Mutating a minibinder against the Actinomycetes mini-circle protein

Target sequence, possibly one domain of the mini-circle protein: MSSNSTSSPAREWPAPAADDELRLLTDFLTFLRLTAVSKVEGLSFEQASAAPIPTSPVVTALGVLRHLTAVERWWLSIESGGVELPSLWGADADASWLLHDGDTVESVIAEYRAEWELSAKALAGLRPDDRTRGDHQDNGRTVRWVLAHLVQETGRHVGHLDLLRELADGTKGE

Starting binder, 71 residues: MTMTNDEYVELYRILRRAQRAGADDETMRDLIERAAEEAREQDPGDPLARQLLNWLKEQATKYPAAREIFR

Structure prediction before any mutation:
Amino acid sequence: MSSNSTSSPAREWPAPAADDELRLLTDFLTFLRLTAVSKVEGLSFEQASAAPIPTSPVVTALGVLRHLTAVERWWLSIESGGVELPSLWGADADASWLLHDGDTVESVIAEYRAEWELSAKALAGLRPDDRTRGDHQDNGRTVRWVLAHLVQETGRHVGHLDLLRELADGTKGE
Amino acid sequence: MTMTNDEYVELYRILRRAQRAGADDETMRDLIERAAEEAREQDPGDPLARQLLNWLKEQATKYPAAREIFR
């Protein structure tokens, strides 16, 4: 269970008696989003851009947040909601992890938080069994599948952030 | 002020539809420049404005008339 909320944003587990599927999935996603931000907040730019895995130089704390922003843009706004927005994937597999000129720890976090609002708007009025609305090569996925996938992917990358944060300043925990 | 979700979507939609319609180089330069002006009017650090500017920088490289907008 999480610690008390005195030193970080209030983060609560989804209600154990929750009975609305969309609410439950988005509450788990929100739990993980807030965890990801908490792992990056407070790092210096040098710490947050450090690449401690020599064979994976794009894997940095900031790179994870940028990648998660791109993942949400694609799966929630573009695919689930059919919203006309630019993908954040870029030209190659690593592009979504790369920093842009002028990025700071604060700006990368702010862009990730702004994506949550775009995602919420894109999901408005959707049901878990609705099919994705994007016109890409996907015609079989449901909104529940997309949300389950995001919970899985965000959780996996939060695990990466756990280790990156510990390597940077010794901070541990979930 | 901050860029709203609707403003971000609308500015992207305008440029994307012009691209799909085969708008010429000068038209794309003008649209990119106007969208960049809108983004720059927002508060410094506005996240959607920053994302729009980053996307516009990428688009400008595709049109000779637009490349100097972000030099």

The site on the target had two neighboring parts. Binder helix 1 lay along a loop carrying V83, E84, L85 and P86, and also reached the target's helical residues R73, L118 and K121. Binder helix 3 sat against the target helix bearing S107, A110, E111 and A114, with the loop residues H100 and D103 alongside.

All structures and binding effects here were computed, not measured in a lab. Each mutant was made from the best design so far, which I call the working design, and compared with it. Mutations always refer to binder residues.

The first mutant was Y8Q, in helix 1. The tyrosine had hydrogen bonded to target R73 and packed against R73, L85 and L118. With Y8Q, this was likely a far poorer binder than the starting design. The glutamine touched only L85, and binder R20 lost its salt bridge to target E84. A smaller, polar side chain probably could not fill the space the ring had covered.

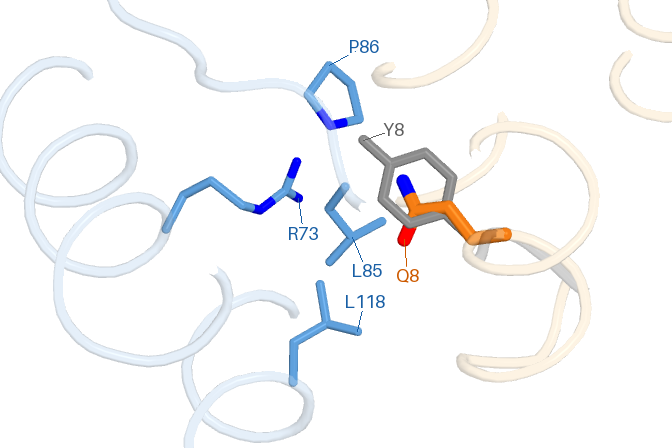
Y8Q near target R73, L85, P86 and L118, with the old side chain gray, the new one orange and target residues blue. The close-ups each come from a single predicted structure, whose polar contacts are dashed; the text counts only contacts that most of the models share.

R17Q replaced a helix 1 arginine that formed a salt bridge with target E84. It yielded a binder predicted to be equivalent to the working design. The glutamine found no steady partner, but binder R13 and R20 still paired with E84, which may have made this bridge dispensable.

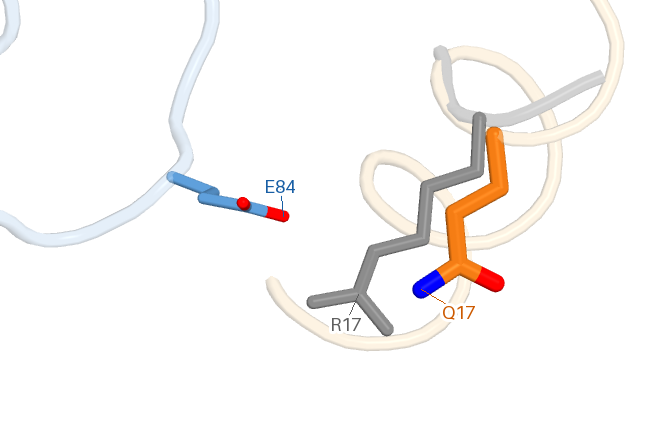
R17Q beside target E84.

Next came N5L with E33R. N5 had packed on target L118, while E33, in helix 2, had no steady target contact. When the pair was modeled, the complex was strongly destabilized. The leucine touched L118 and K121, and R33 stayed clear of the target. Binder V9 lost target V83 and R17 lost its bridge, so helix 1 may have shifted, though neither mutation could be singled out.

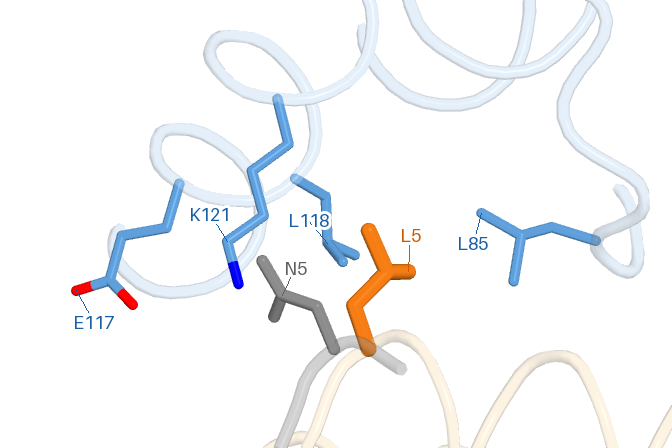
N5L with target L85, E117, L118 and K121.

V9Y changed a valine that rested on target V83 and L85. This mutant likely bound far more poorly than the working design. The tyrosine kept both contacts and added L118 and K121, but binder R17 lost its bridge to E84 and R50 its hydrogen bond to target S107. The ring was probably too bulky to let the rest of the binder settle.

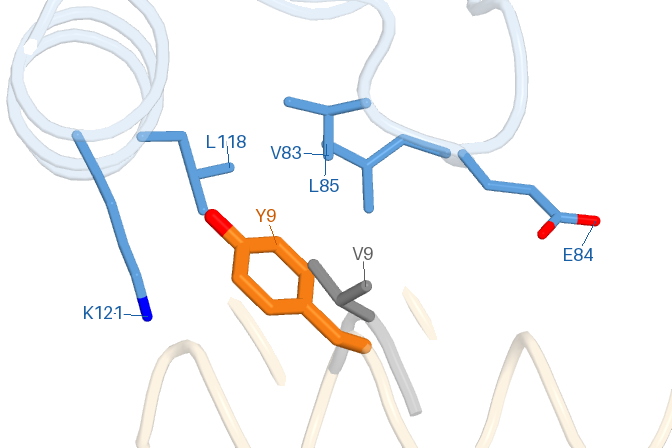
V9Y among target V83, E84, L85, L118 and K121.

N5F was paired with Q51Y. N5 had touched target L118, and Q51, in helix 3, had hydrogen bonded to target R73 and packed on E111. Together they gave a looser predicted binder. F5 touched L118 and K121, while Y51 traded R73 for hydrogen bonds to target E115 and the E111 backbone. Binder R50 came away from S107, and N54 no longer packed on target H100. Either ring might have disturbed the fit.

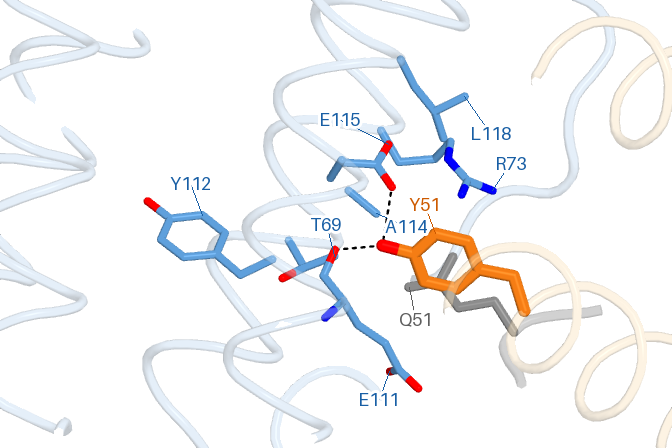
Q51Y with nearby target residues including R73, E111, A114 and E115.

The next mutant combined V9I and R16I. V9 had sat on target V83 and L85, and R16 had made no steady target contact. Modeling these two stabilized the complex, and the mutant became the working design. I9 kept the valine's partners and added K121, I16 packed on L85, and binder R50 gained a hydrogen bond to the backbone of target G102. Binder Y8 let go of R73 and L85, so those contacts were apparently not essential here. Branched aliphatic side chains plausibly suited the hydrophobic part of the loop, but the gain could not be divided between them.

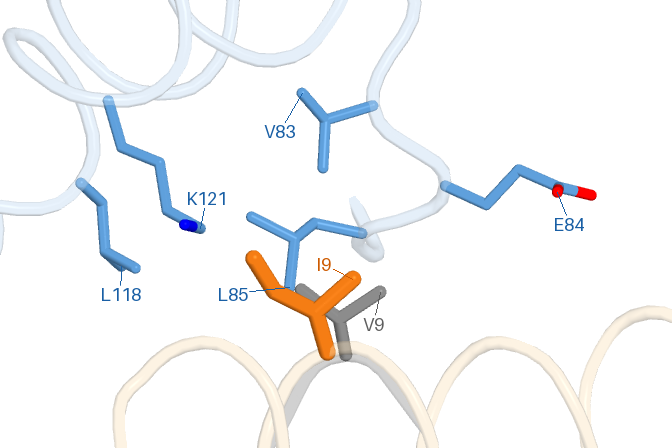
V9I among target V83, E84, L85, L118 and K121.

Y12R was tried with Q51Y. Y12 had packed on target L85 and P86, and Q51 had hydrogen bonded to R73. The result was likely a far poorer binder, and it had no reliable docked structure from which to read contacts. Putting a charge against leucine and proline could have been costly, as could tyrosine at 51, but neither was tested alone.

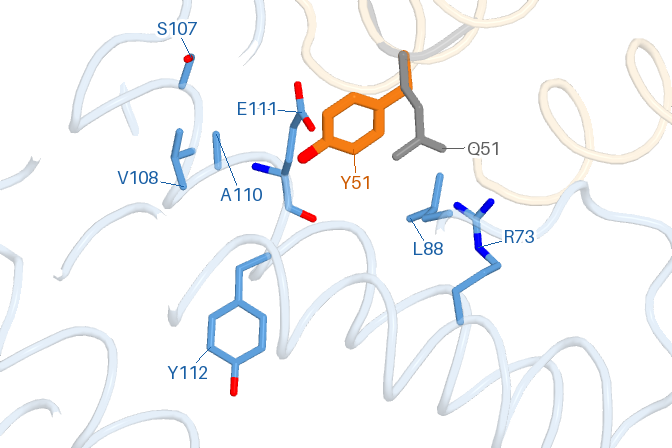
Q51Y, overlaid on the earlier design's pose, near target R73, S107, A110 and E111.

R13H changed an arginine that both packed against target E84 and formed a salt bridge with it. The mutation loosened predicted binding. Histidine managed only a hydrogen bond to E84. Being shorter and mostly uncharged, it probably made a weaker partner for the carboxylate.

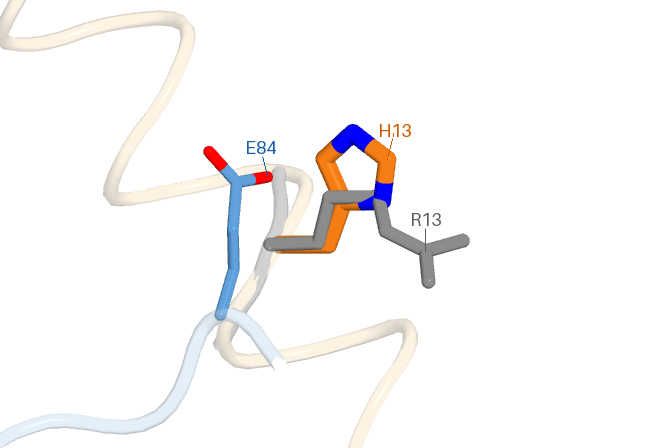
R13H beside target E84.

R50K altered a helix 3 arginine that bridged target D103 and E111 and hydrogen bonded to the G102 backbone. In the model, the stability of the complex was essentially unaffected. Lysine kept both bridges, although it lost the backbone bond and came near the like-charged target R66. Positive charge between the two acids seemed to matter more than which residue supplied it.

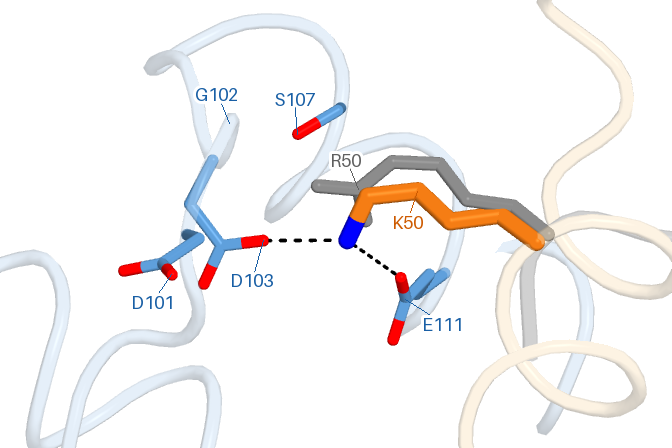
R50K with target D101, G102, D103, S107 and E111.

D43K reversed a charge in the binder loop before helix 3, where the aspartate had no steady target contact. This mutant was likely on par with the working design. The lysine found no partner either, consistent with a position outside the interface.

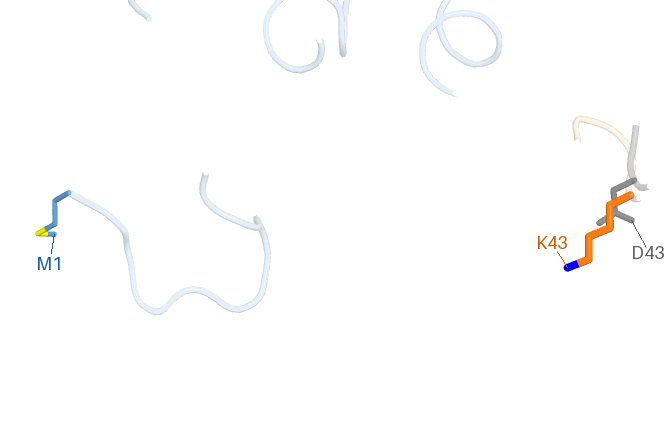
D43K with target M1.

D43N swapped the same noncontacting aspartate for its amide. It yielded a looser binder in the prediction. The asparagine made no steady contact, while binder Y8 picked up target R73, L85 and L118, and R13 stopped packing on E84. Since lysine had been tolerated, losing the negative charge was an unlikely cause, and the contacts offered no clear explanation.

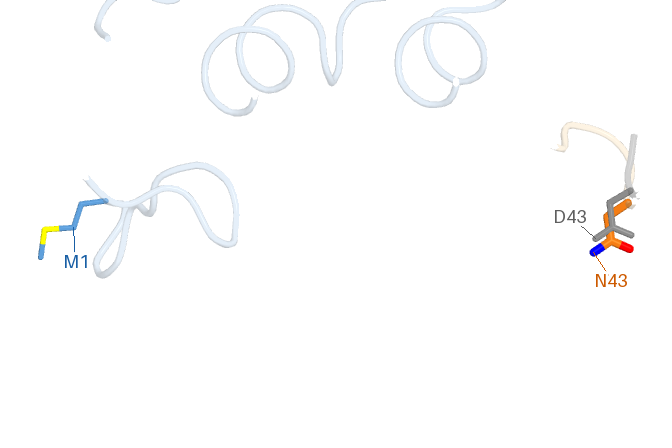
D43N with target M1.

D46Q changed another loop aspartate with no steady hold on the target. When it was modeled, the complex was about as stable as before. The glutamine stayed out of the interface. Binder I9 gained packing on L118 and R17 on E84, with no evident benefit.

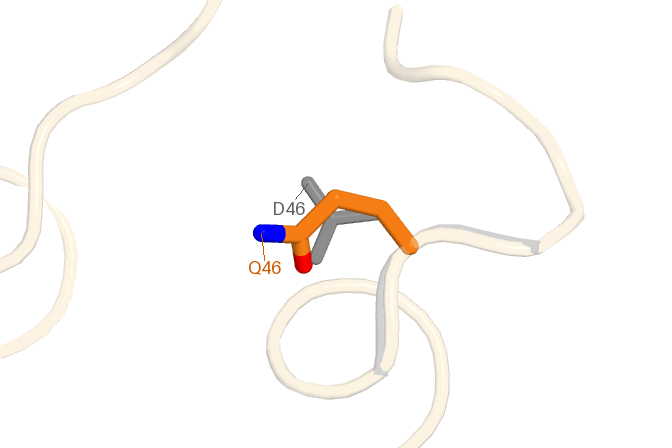
D46Q, with no target residue close enough to be drawn.

D6W replaced a helix 1 aspartate that packed on target K121 and formed a salt bridge with it. The mutant was likely a poorer binder than the working design. Tryptophan made no steady contact, so the probable cost was an ion pair given up for nothing in return.

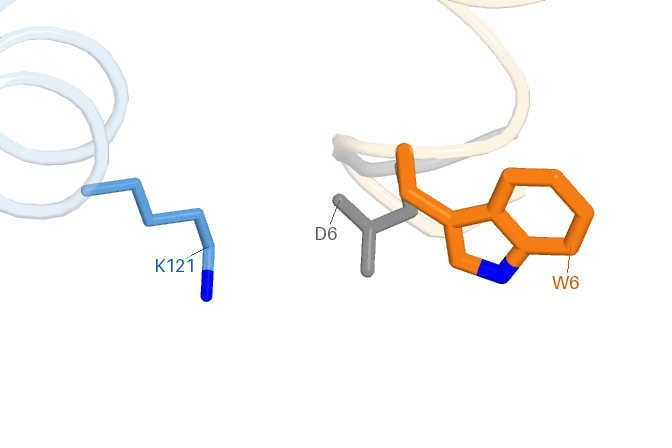
D6W beside target K121.

R20Y came with P47L. R20 had bridged target E84, and P47, at the start of helix 3, had nestled against target A110, E111 and A114. The pair gave a much looser predicted binder, whose placement on the target was too uncertain to interpret. The lost charge could have been responsible, or leucine may have fitted badly where compact proline had lain against the alanines.

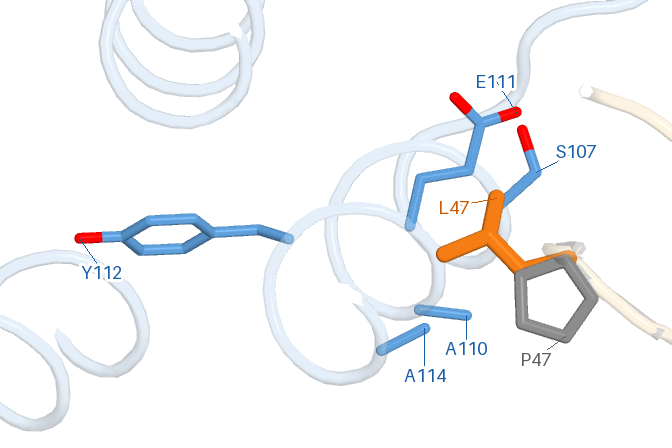
P47L, overlaid on the earlier design's pose, near target S107, A110, E111, Y112 and A114.

N54R changed a helix 3 asparagine that by then only grazed target H100. With this mutation the modeled complex was stabilized, and the mutant became the working design. The arginine packed on H100 and formed a salt bridge with target E111, while binder R50 regained its hydrogen bond to S107. Its length and charge apparently brought enough benefit to outweigh sitting close to the positive target R66.

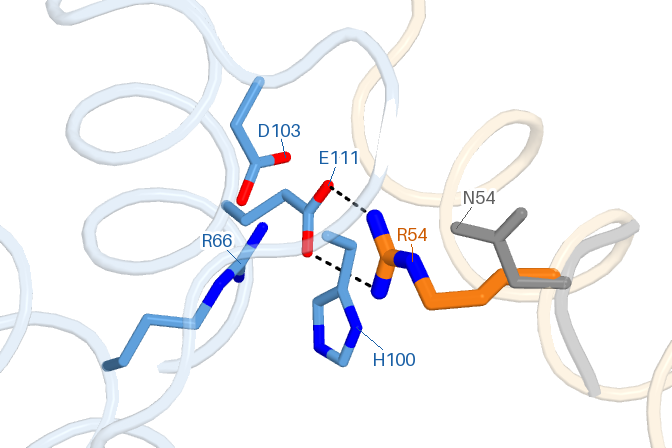
N54R with target R66, H100, D103 and E111.

N5I replaced the asparagine resting on target L118. This one was likely on par with the working design. The isoleucine packed on target E117 instead, and binder I9 lost L85. Added hydrophobicity seemed to buy nothing at this end of the helix.

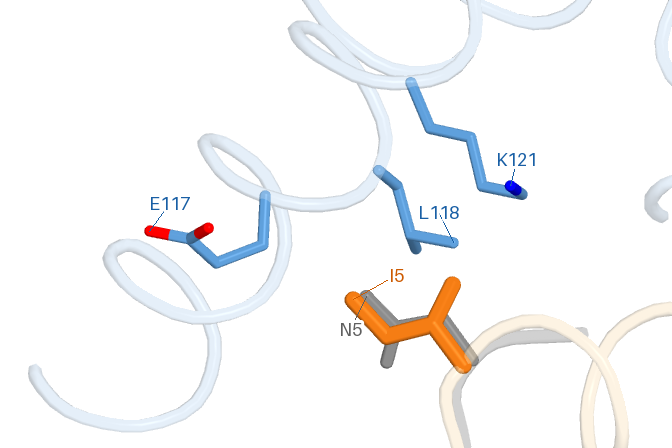
N5I with target E117, L118 and K121.

I9F was combined with R17K. I9 had packed on target V83, L85 and K121, and R17 had bridged E84. These yielded a far looser predicted binder. F9 added L118 to the existing contacts, K17 found no steady partner, and binder R13 stopped packing on E84. Because V9Y had also fared badly and R17Q had been neutral, I suspected the ring at 9, though this mutant did not isolate it.

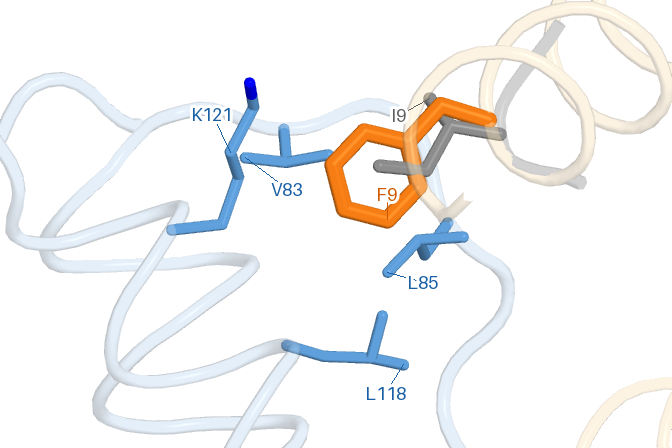
I9F among target V83, L85, L118 and K121.

I16E went in with R17M. I16 had packed on target L85, and R17 had paired with E84. When both were modeled, the complex was destabilized. Neither new side chain held a target contact, although binder Y8 returned to R73 and L85. Glutamate was probably a poor match for a leucine flanked by acidic E84, and losing the arginine may have contributed.

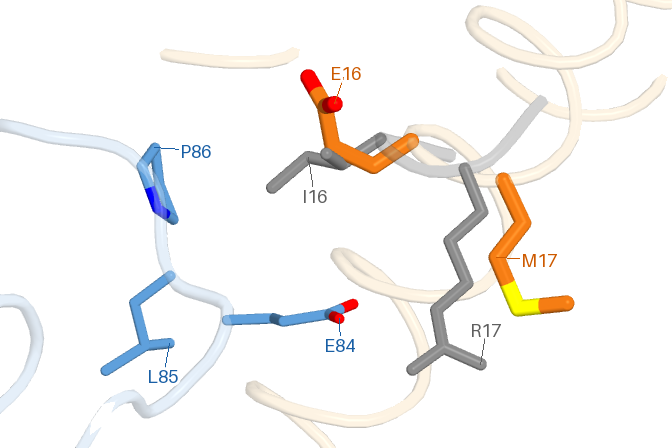
I16E and R17M with target E84, L85 and P86.

The best design overall carried V9I, R16I and N54R. It was predicted to bind far better than the starting design, and its interface was modeled with confidence.

Final sequence: MTMTNDEYIELYRILIRAQRAGADDETMRDLIERAAEEAREQDPGDPLARQLLRWLKEQATKYPAAREIFR

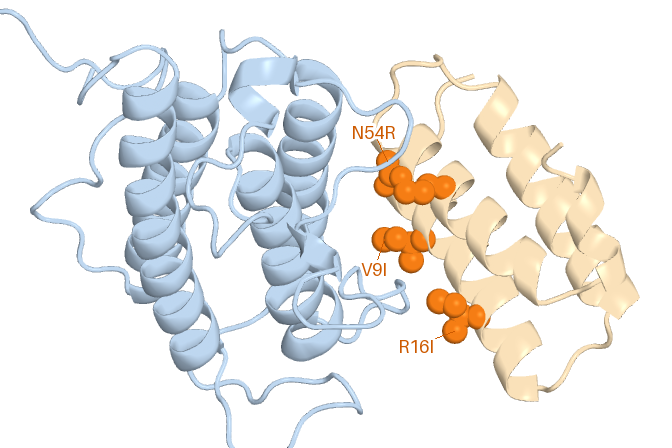
The final complex, with the target pale blue, the binder pale orange and the side chains that differ from the start as orange spheres.

Along the target's V83 to P86 loop, the predictions favored medium aliphatic side chains at binder positions 9 and 16, with isoleucine at both. Y12 and W55 covered P86, though Y12 was never changed alone and W55 was never changed. The nearby charges favored complementary partners: aspartate at binder position 6 for target K121, and arginine at 13 for target E84. R20 also bridged E84, while the bridge from R17 looked expendable.

On helix 3, the predictions favored positive charge facing target D103 and E111, with arginine or lysine at 50 and arginine at 54. P47 against the target's alanines and Q51 against R73 were worth keeping, although the evidence came only from double mutants.

The changes the predictions disfavored were aromatic rings at binder position 9, glutamine in place of Y8, and loss of the ion pairs at 6 and 13. More tentatively, they argued against an acid at 16 and tyrosine at 51. Hydrophobic residues at 5 and changes to the loop before helix 3 brought no predicted gain.